# Reading a Helical Binder Against MraZ, One Edit at a Time

What is the target? It is MraZ, a transcriptional regulator from Actinomycetota, and the chain shown may be only one domain of it.

Target sequence: MSDVNANGLGPSGVFLGTFTPRLDDKGRLILPAKFRGGLATGLVATRGLDRCIFLFPLESFTAVHDRLKRAPLENKTARDYLRNFLGHASDDIPDKQGRILLTAPLRKYAGIDRDVAVVGMGSRVEIWDAQTWERYLEAGEDDYAATAAEVFESM

Where does the binder sit? It covers a mostly helical face. One part is nonpolar, with Val64, Leu68, Ala78, Tyr81 and Leu82 of the target. Acidic residues lie around it (Asp50, Asp143, Glu150), as do two basic ones (Arg67, Arg124). Loops add Pro11 to Val14 and Met121 to Ser123, and the target's last helix adds Thr147 and Val151.

Structures and binding outcomes alike are computed by a model that judges the interface; none of them is measured.

The binder is a small protein of 66 residues: helix 1, a loop, then helix 2.

Starting binder: DEEEEARLLIRRLIDRINLSDAREALKNPEDSPQFANYTREEIEILIRLFKARIRSIEARLERLRQ

Structure prediction before any mutation:
Amino acid sequence: MSDVNANGLGPSGVFLGTFTPRLDDKGRLILPAKFRGGLATGLVATRGLDRCIFLFPLESFTAVHDRLKRAPLENKTARDYLRNFLGHASDDIPDKQGRILLTAPLRKYAGIDRDVAVVGMGSRVEIWDAQTWERYLEAGEDDYAATAAEVFESM
Amino acid sequence: DEEEEARLLIRRLIDRINLSDAREALKNPEDSPQFANYTREEIEILIRLFKARIRSIEARLERLRQ
């Protein structure tokens, strides 16, 4: 009881920071302790919009899901992409140790072997192959670093 | 290029929805149960993050369309 209370008292839905764990032999990921509170009661995993995996708290995804389904997207390619994004979404609940299974299809989609980057993105978590994430940051084409700096500077 | 634009449009849509819901939660917390576990300060952090990401996405979309 006390360990759960200590871990569950932090900010449950604001995911910040980057962690680089390894998957176990069964493809399970131990969620960073900072992220467990926000995901403990349920999450949705889906193919990310890049070669990654998105994790949303179940409540957050549910609230957004209905709006996404009704969104008037004029771009046909975007509508097709959205349908595929929603169609690969599945819910899960982390086990007692905070582990989730990254299924073989999700790992193949994200190009993940064993080493992952678990990245807090505010209201969601992203899971990347660790080497791919490092190259993405070095290339500077994702505005992740610029976005984080802007938020932290305004704090 | 066409697939990148589609991904950016969806990322922006998600961030816009989250921004709208977070602003609503500051005004009407009782009508925003998805934010029940967030403090006001956490919601304000999320609003800043969503706004910054939307600006970044819009800049990328502008570059693709030139």

In the starting model, helix 1 sets Ile10, Leu13, Ile14 and Ile17 against the target's nonpolar patch, while Arg7 and Arg11 pair with Asp50. Helix 2 reaches the loops and the last helix. Each trial edits the running best, which at first is this starting binder.

## 1. I10F with R60Q

Q: Ile10 is in helix 1 and Arg60 in helix 2. Is I10F with R60Q likely to be harmful to binding?

A: Yes, likely harmful, and by a large margin; the running best stays as it is. Ile10 starts out packed among Leu49, Ala78, Tyr81 and Leu82 of the target, and Arg60 rests on Asp143. With both edits in place the model finds no placement it trusts, so there are no new contacts to read. Phenylalanine is bulkier than isoleucine and may not fit, but two edits together cannot say which one matters.

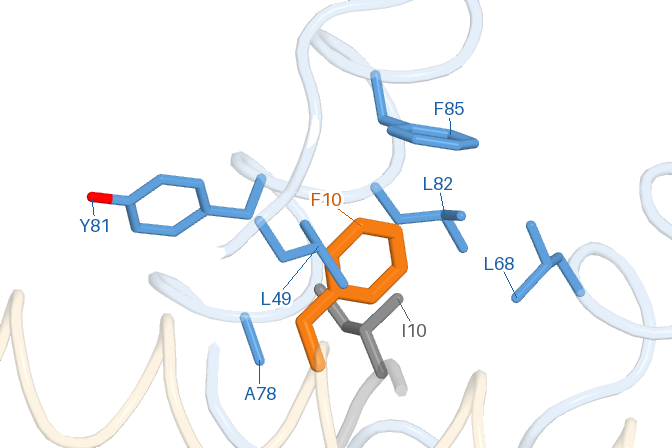
Close-up of I10F, with the old side chain in gray, the new one in orange and the target's residues, including Leu49, Ala78, Tyr81 and Leu82, in blue. The close-ups each come from a single predicted structure, whose polar contacts are dashed; the description keeps to bonds found in a majority of the models.

## 2. E2L with R60A

Q: Glu2 is near the start of helix 1, and Arg60 is in helix 2. Verdict on E2L with R60A?

A: Detrimental, by prediction, and strongly so; neither edit is kept. Glu2 hydrogen-bonds to the target's Thr77, while Leu2 only grazes it. Ala60 no longer reaches Asp143. The whole binder also shifts, and Glu42 and Arg48 lose their packing on Pro11 and Ser154. With so much moving at once, the drop cannot be assigned to either edit.

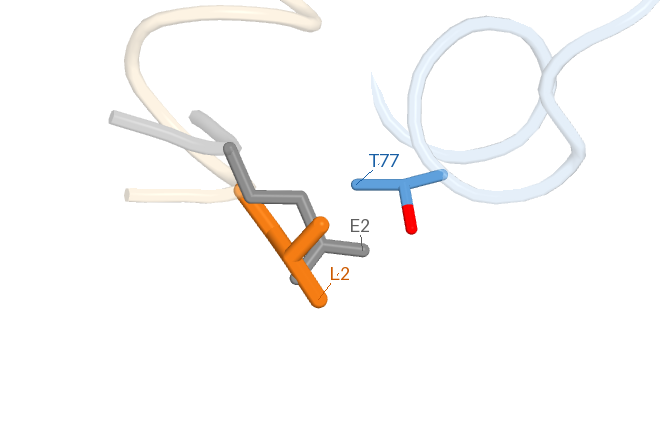
Close-up of E2L beside the target's Thr77.

## 3. I10F

Q: Here the helix 1 edit stands alone. Does I10F strengthen how the binder holds onto the target?

A: No, predicted binding gets much weaker, and the starting binder remains the running best. Ile10 again gives up its place among Leu49, Ala78, Tyr81 and Leu82, and again the model cannot settle on a pose. The single edit is enough for a large loss, which supports the inference that this nonpolar pocket has little room for a larger aromatic ring.

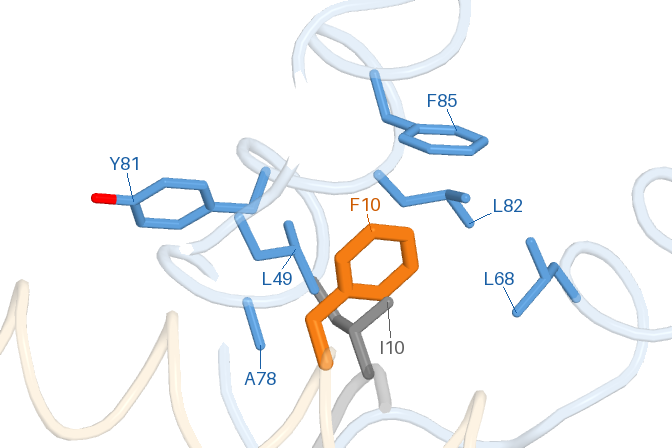
Close-up of I10F on its own, with the target's Leu49, Leu68, Ala78, Tyr81, Leu82 and Phe85.

## 4. L13F with D15S

Q: Both residues are in helix 1. Is L13F with D15S likely to be harmful to binding?

A: Yes, likely harmful, and heavily; the running best is unchanged. Leu13 packs on the target's Leu68, Ala71 and Leu73, whereas Asp15 comes only loosely near Arg124. After the edits no reliable pose remains. The added bulk of Phe13 is a plausible cause, given how closely Leu13 is surrounded, but D15S comes with it and the two are not separated.

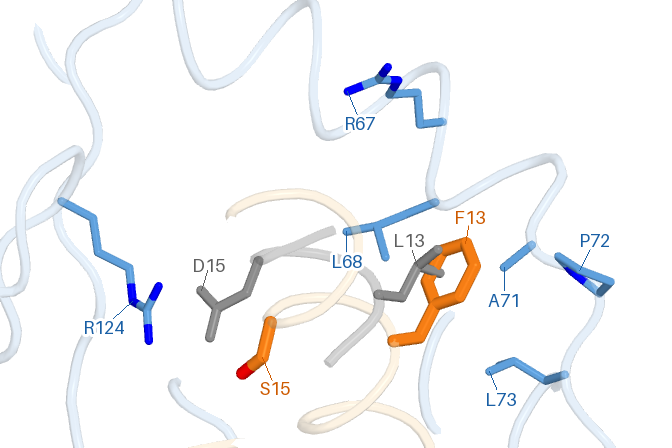
Close-up of L13F and D15S, with the target's Arg67, Leu68, Ala71, Pro72, Leu73 and Arg124.

## 5. F50M

Q: Phe50 is in helix 2. Verdict on F50M?

A: Detrimental, the model expects, though not among the largest drops; Phe50 stays. Phe50 packs on the target's Ser123, while Met50 packs on Met121 instead, and the binder shifts. Asn18 gains hydrogen bonds to the backbone of Met121 and Ser123, and Asp15 gains a salt bridge with Arg124. Against that, Leu9, Ile17 and Gln34 each lose a contact. Losing the aromatic ring's packing at Ser123 may be part of the cost.

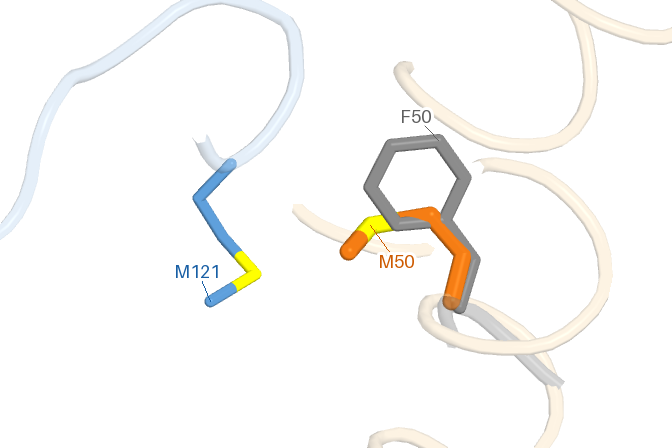
Close-up of F50M beside the target's Met121, with the old binder laid onto the new pose.

## 6. L13Y with F50Y

Q: One edit falls in each helix. Does L13Y with F50Y strengthen how the binder holds onto the target?

A: No, predicted binding gets far weaker, and the running best does not move. Leu13 begins against Leu68, Ala71 and Leu73, and Phe50 against Ser123. Neither tyrosine can be placed with any certainty. Tyrosine is larger and more polar than leucine, which may suit the nonpolar surroundings of position 13 poorly, but the shares of the two edits stay unknown.

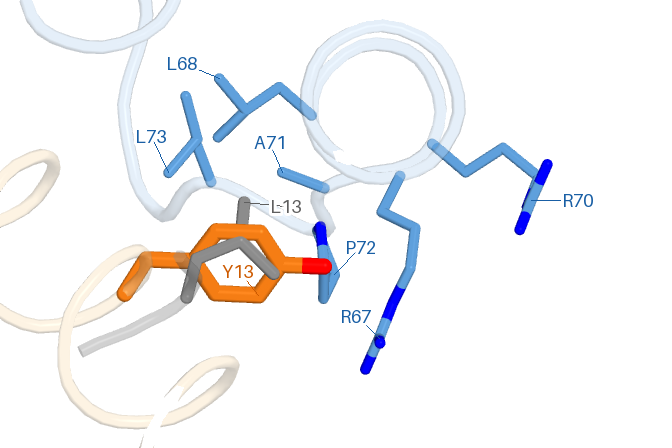
Close-up of L13Y, with the target's Arg67, Leu68, Arg70, Ala71, Pro72 and Leu73.

## 7. I10F with L49Y

Q: Ile10 is in helix 1 and Leu49 in helix 2. Is I10F with L49Y likely to be harmful to binding?

A: Yes, likely harmful, by a wide margin, so both original residues remain. Ile10 loses its nonpolar pocket and Leu49 its packing on the target's Val151, with no dependable pose to replace them. Since I10F alone already brings a large predicted loss, it is enough to account for this one. What L49Y adds cannot be read here.

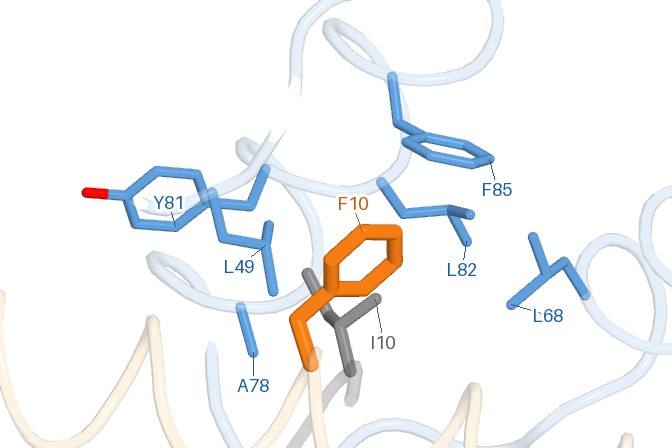
Close-up of I10F in the trial that also carries L49Y, with the target's Leu49, Leu68, Ala78, Tyr81, Leu82 and Phe85.

## 8. N18I

Q: Asn18 is in helix 1. Verdict on N18I?

A: Detrimental, on the model's reckoning, by a plain margin; Asn18 stays. Asn18 hydrogen-bonds to the target's Ser123. Ile18 packs on Val64 instead and has no polar group to offer the serine. Asp15 picks up a salt bridge with Arg124, but Glu2 loses its hydrogen bond to Thr77 and Glu42 its packing on Pro11. A likely reading is that the new nonpolar contact does not repay the lost polar one.

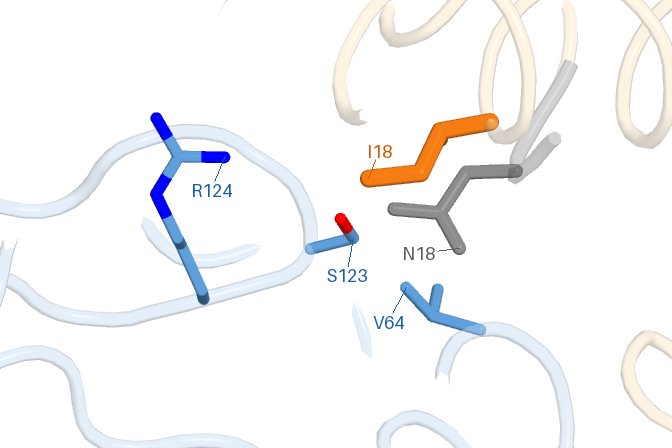
Close-up of N18I, with the target's Val64, Ser123 and Arg124.

## 9. R7K with R11K

Q: Both residues are in helix 1, and both edits keep the positive charge. Does R7K with R11K strengthen how the binder holds onto the target?

A: Yes, it is predicted to strengthen binding, by a plain margin, and both edits carry forward into a new running best. Arg7 has a salt bridge with Asp50 and a hydrogen bond to the backbone of Leu49; Lys7 keeps only packing on Leu49 and Tyr81. Lys11 keeps both the packing on Leu49 and the salt bridge with Asp50. Arg11 also sat near the target's Arg124, a clash of like charges no longer seen with Lys11. That relief may help, though the edits are not separated and contacts elsewhere change in both directions.

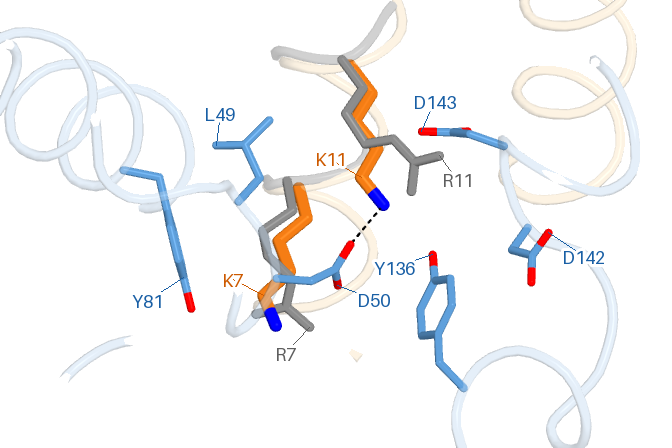
Close-up of R7K and R11K, with the target's Leu49, Asp50, Tyr81, Tyr136, Asp142 and Asp143.

## 10. E24A

Q: Glu24 is in helix 1, on the binder that now has Lys7 and Lys11. Is E24A likely to be harmful to binding?

A: No, likely beneficial, by a plain margin, and Ala24 joins the running best. Neither Glu24 nor Ala24 has a lasting contact with the target, so the edited residue itself does not explain the gain. The changes appear elsewhere: Gln34 moves from Glu59 to a hydrogen bond with Ser60, and Phe35 packs on Ser123, while Leu13 loses Ala71. Whether these cause the improvement is uncertain.

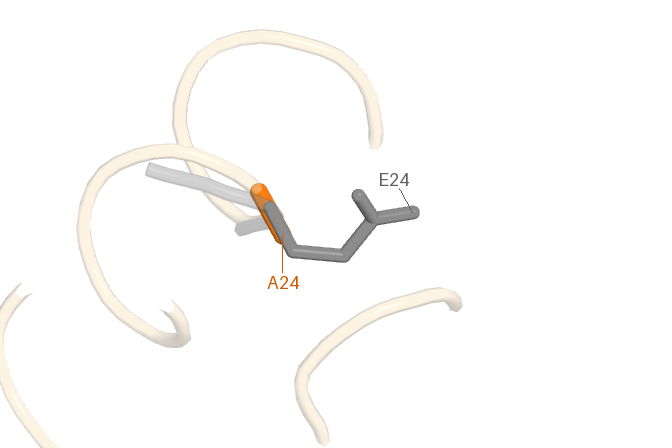
Close-up of E24A, where no target residue is close enough to be drawn.

## 11. A52K with S56E

Q: Both residues are in helix 2. Verdict on A52K with S56E?

A: Neutral, as far as the model can tell, so neither edit is kept. Ala52 packs on the target's Glu150, and Lys52 makes a salt bridge with it. Glu56 hydrogen-bonds to Thr147, where Ser56 had only a loose approach to Asp143. In exchange, Arg55 loses its salt bridge with Glu150 and Arg60 its own with Asp143. The new polar contacts seem to replace old ones rather than add to them.

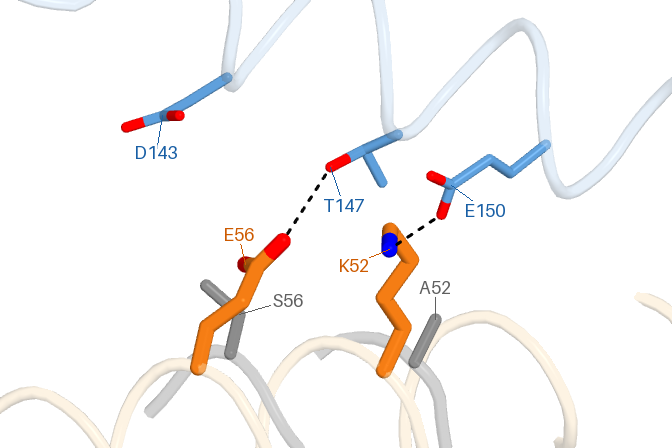
Close-up of A52K and S56E, with the target's Asp143, Thr147 and Glu150.

## 12. E2D with R55K

Q: Glu2 is in helix 1 and Arg55 in helix 2. Does E2D with R55K strengthen how the binder holds onto the target?

A: No, predicted binding stays roughly where it was, and the running best is kept. Asp2, one carbon shorter than Glu2, loses the hydrogen bond to Thr77, and Lys55 loses the salt bridge with Glu150. Two lost contacts with almost no predicted cost suggest that neither is essential. Asp2 does keep the negative charge, which Leu2 in trial 2 does not.

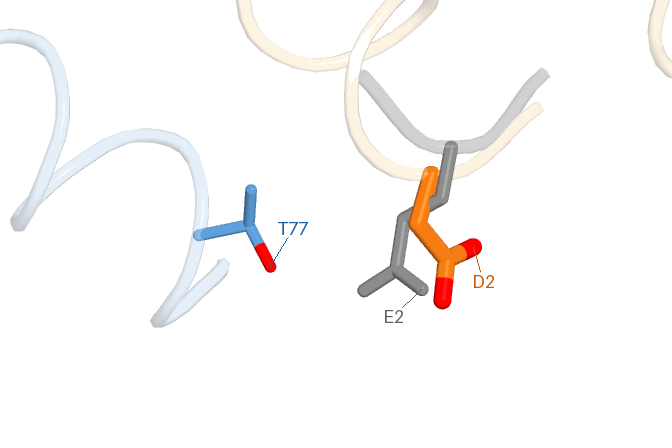
Close-up of E2D beside the target's Thr77.

## 13. Y38F with S56H

Q: Tyr38 is in the loop and Ser56 in helix 2. Is Y38F with S56H likely to be harmful to binding?

A: No, likely neutral, and the running best stands. Tyr38 hydrogen-bonds to the backbone of the target's Gly13. Phe38 has no hydroxyl to do so, but packs on both Gly13 and Val14. His56 packs on Asp143, while Glu3 loses its hydrogen bond to Tyr81. Gains and losses may roughly cancel.

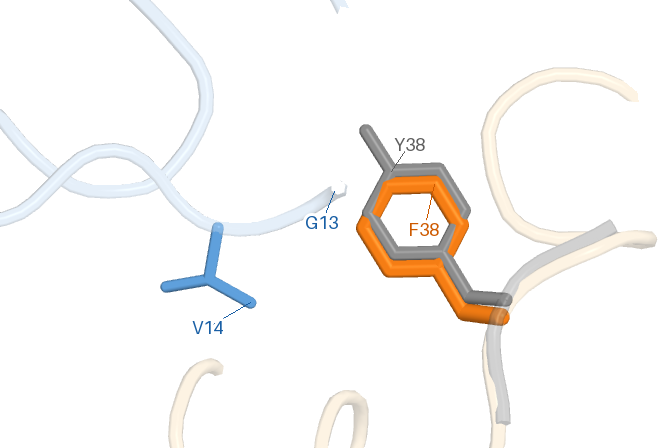
Close-up of Y38F, with the target's Gly13 and Val14.

## 14. F35S with L49Y

Q: Phe35 is in the loop and Leu49 in helix 2. Verdict on F35S with L49Y?

A: Detrimental, by a large predicted margin, and both edits are dropped. Tyr49 touches more of the target than Leu49 does, adding Leu16, Met121, Gly122 and Thr147 to Val151. Ser35, small and polar, loses the packing on Ser123, and Gln34 lets go of Ser60. More contacts at one position clearly do not guarantee a better prediction, but the pair leaves the blame unassigned.

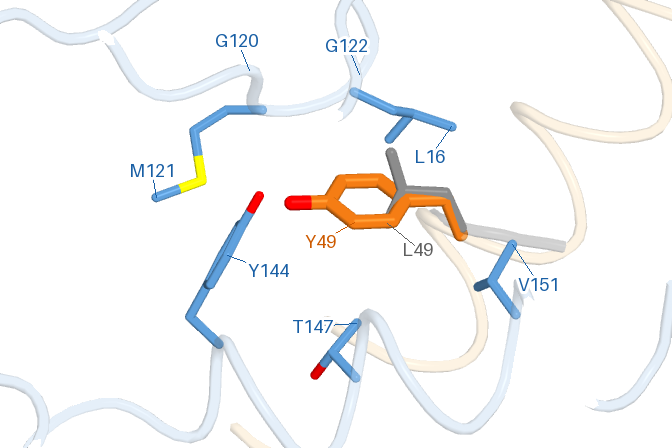
Close-up of L49Y, with the target's Leu16, Gly120, Met121, Gly122, Tyr144, Thr147 and Val151.

## 15. L49E

Q: The same helix 2 position is now edited alone. Does L49E strengthen how the binder holds onto the target?

A: No, binding is predicted to get weaker, by a plain margin, so Leu49 stays. Glu49 still packs on Val151 and adds Gly122, but a charged side chain is probably a poor partner for nonpolar valine. Asn18 and Phe35 also lose their contacts with Ser123, though Leu13 regains Ala71.

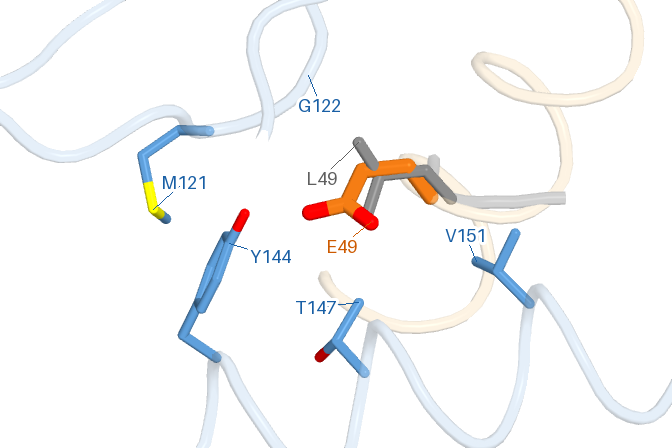
Close-up of L49E, with the target's Met121, Gly122, Tyr144, Thr147 and Val151.

## 16. R55K with R63K

Q: Both residues are in helix 2, and both keep their charge. Is R55K with R63K likely to be harmful to binding?

A: No, likely neutral, and the arginines remain in the running best. Lys55 again loses the salt bridge with Glu150. Position 63 has no lasting contact before or after. Ser56 gains a hydrogen bond to Asp143, which may offset some of the loss. As in trial 12, the Arg55 salt bridge looks dispensable.

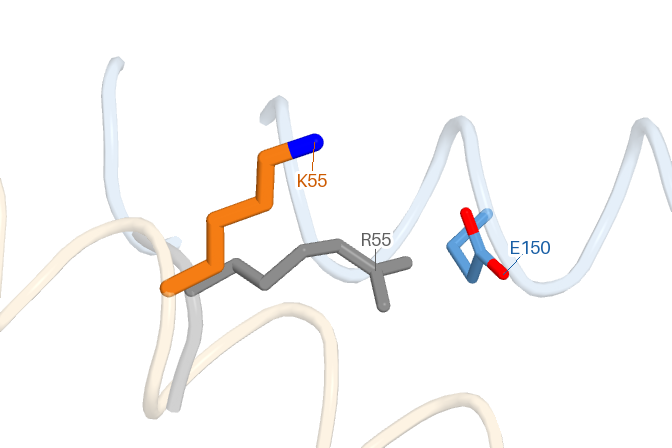
Close-up of R55K beside the target's Glu150.

## 17. K7R

Q: This helix 1 edit restores the starting residue at position 7 while Lys11 stays. Verdict on K7R?

A: Neutral, the model suggests, and Lys7 is retained. Lys7 packs on Leu49 and Tyr81 and has a salt bridge with Asp50. Arg7 does all this and adds hydrogen bonds to Tyr81 and to the backbone of Leu49, without a predicted gain. Either positive side chain seems to serve. This hints that the gain in trial 9 owes more to R11K, although R11K is never tried alone.

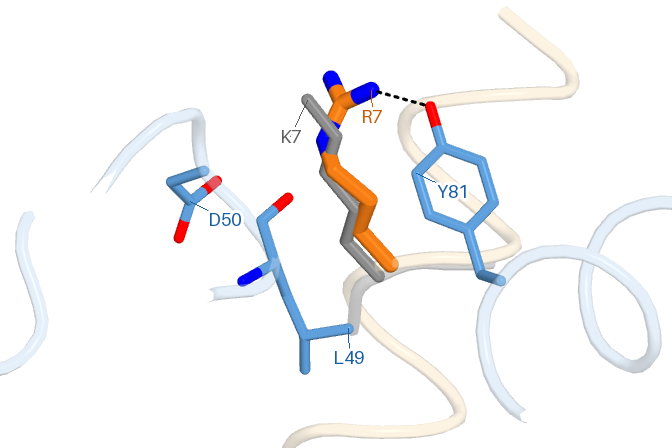
Close-up of K7R, with the target's Leu49, Asp50 and Tyr81.

## 18. N37D with F50Y

Q: Asn37 is in the loop and Phe50 in helix 2. Does N37D with F50Y strengthen how the binder holds onto the target?

A: No, predicted binding gets much weaker, and neither edit is taken up. Asp37 comes only loosely near Ser12. Tyr50 trades Phe50's packing on Ser123 for hydrogen bonds to that residue, while Gln34 loses Ser60 and Ile14 loses Val64. The new hydrogen bonds evidently do not rescue the prediction, but the two edits are not separated.

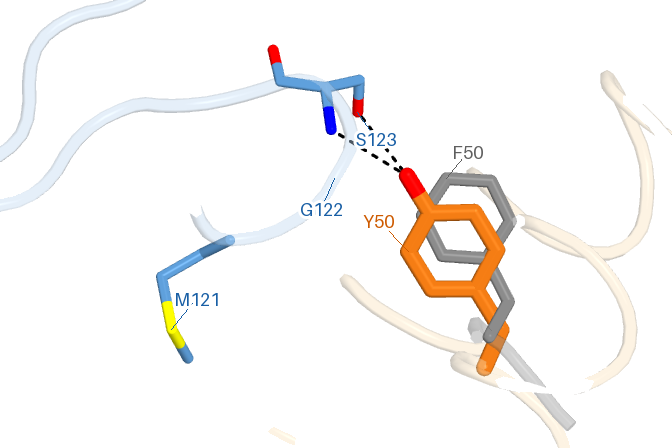
Close-up of F50Y, with the target's Met121, Gly122 and Ser123.

## The final design

The overall best is the binder from trial 10: the starting design with R7K, R11K and E24A. It is predicted to be far better than the start, with a confidently modelled interface.

Final binder: DEEEEAKLLIKRLIDRINLSDARAALKNPEDSPQFANYTREEIEILIRLFKARIRSIEARLERLRQ

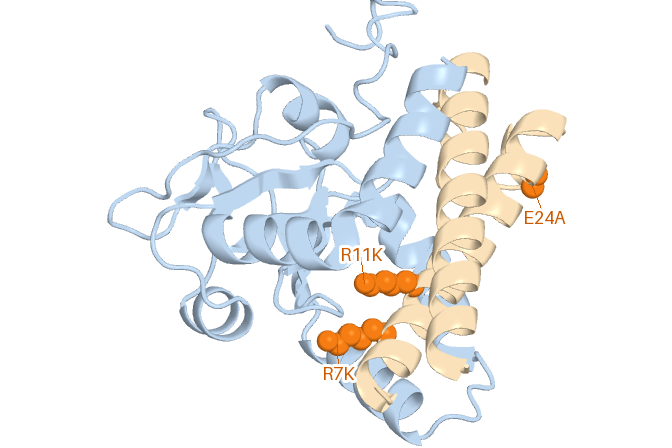
The whole final complex, target in pale blue and binder in pale orange, with the side chains that differ from the start as orange spheres.

## What this target wants from a binder

What do the predictions favor? First, a nonpolar ridge on helix 1. Ile10 fits among the target's Leu49, Ala78, Tyr81 and Leu82, and phenylalanine there is costly even alone. Leu13 probably wants to remain a medium-sized nonpolar residue, though its aromatic replacements always came with another edit. Ile14 and Ile17 pack on the same patch but are never tested.

Second, positive charge facing Asp50. Lysine and arginine look interchangeable at position 7; at position 11 lysine may be better, as it avoids Arg124. Asn18 should stay able to hydrogen-bond with Ser123, since isoleucine there is predicted to be worse.

Third, nonpolar residues on helix 2. Leu49 suits Val151 better than glutamate does, and tyrosine there appears only in losing pairs. Phe50 is preferred to methionine, and probably to tyrosine.

Where is there freedom? Arg55 tolerates lysine, and positions 2, 38 and 56 accept some changes in the pairs tried. Position 24 favors alanine over glutamate for reasons the contacts do not show.

What should be avoided? Extra bulk in the Ile10 pocket, charge against Val151, and the habit of counting contacts: several edits here gain them without any predicted benefit.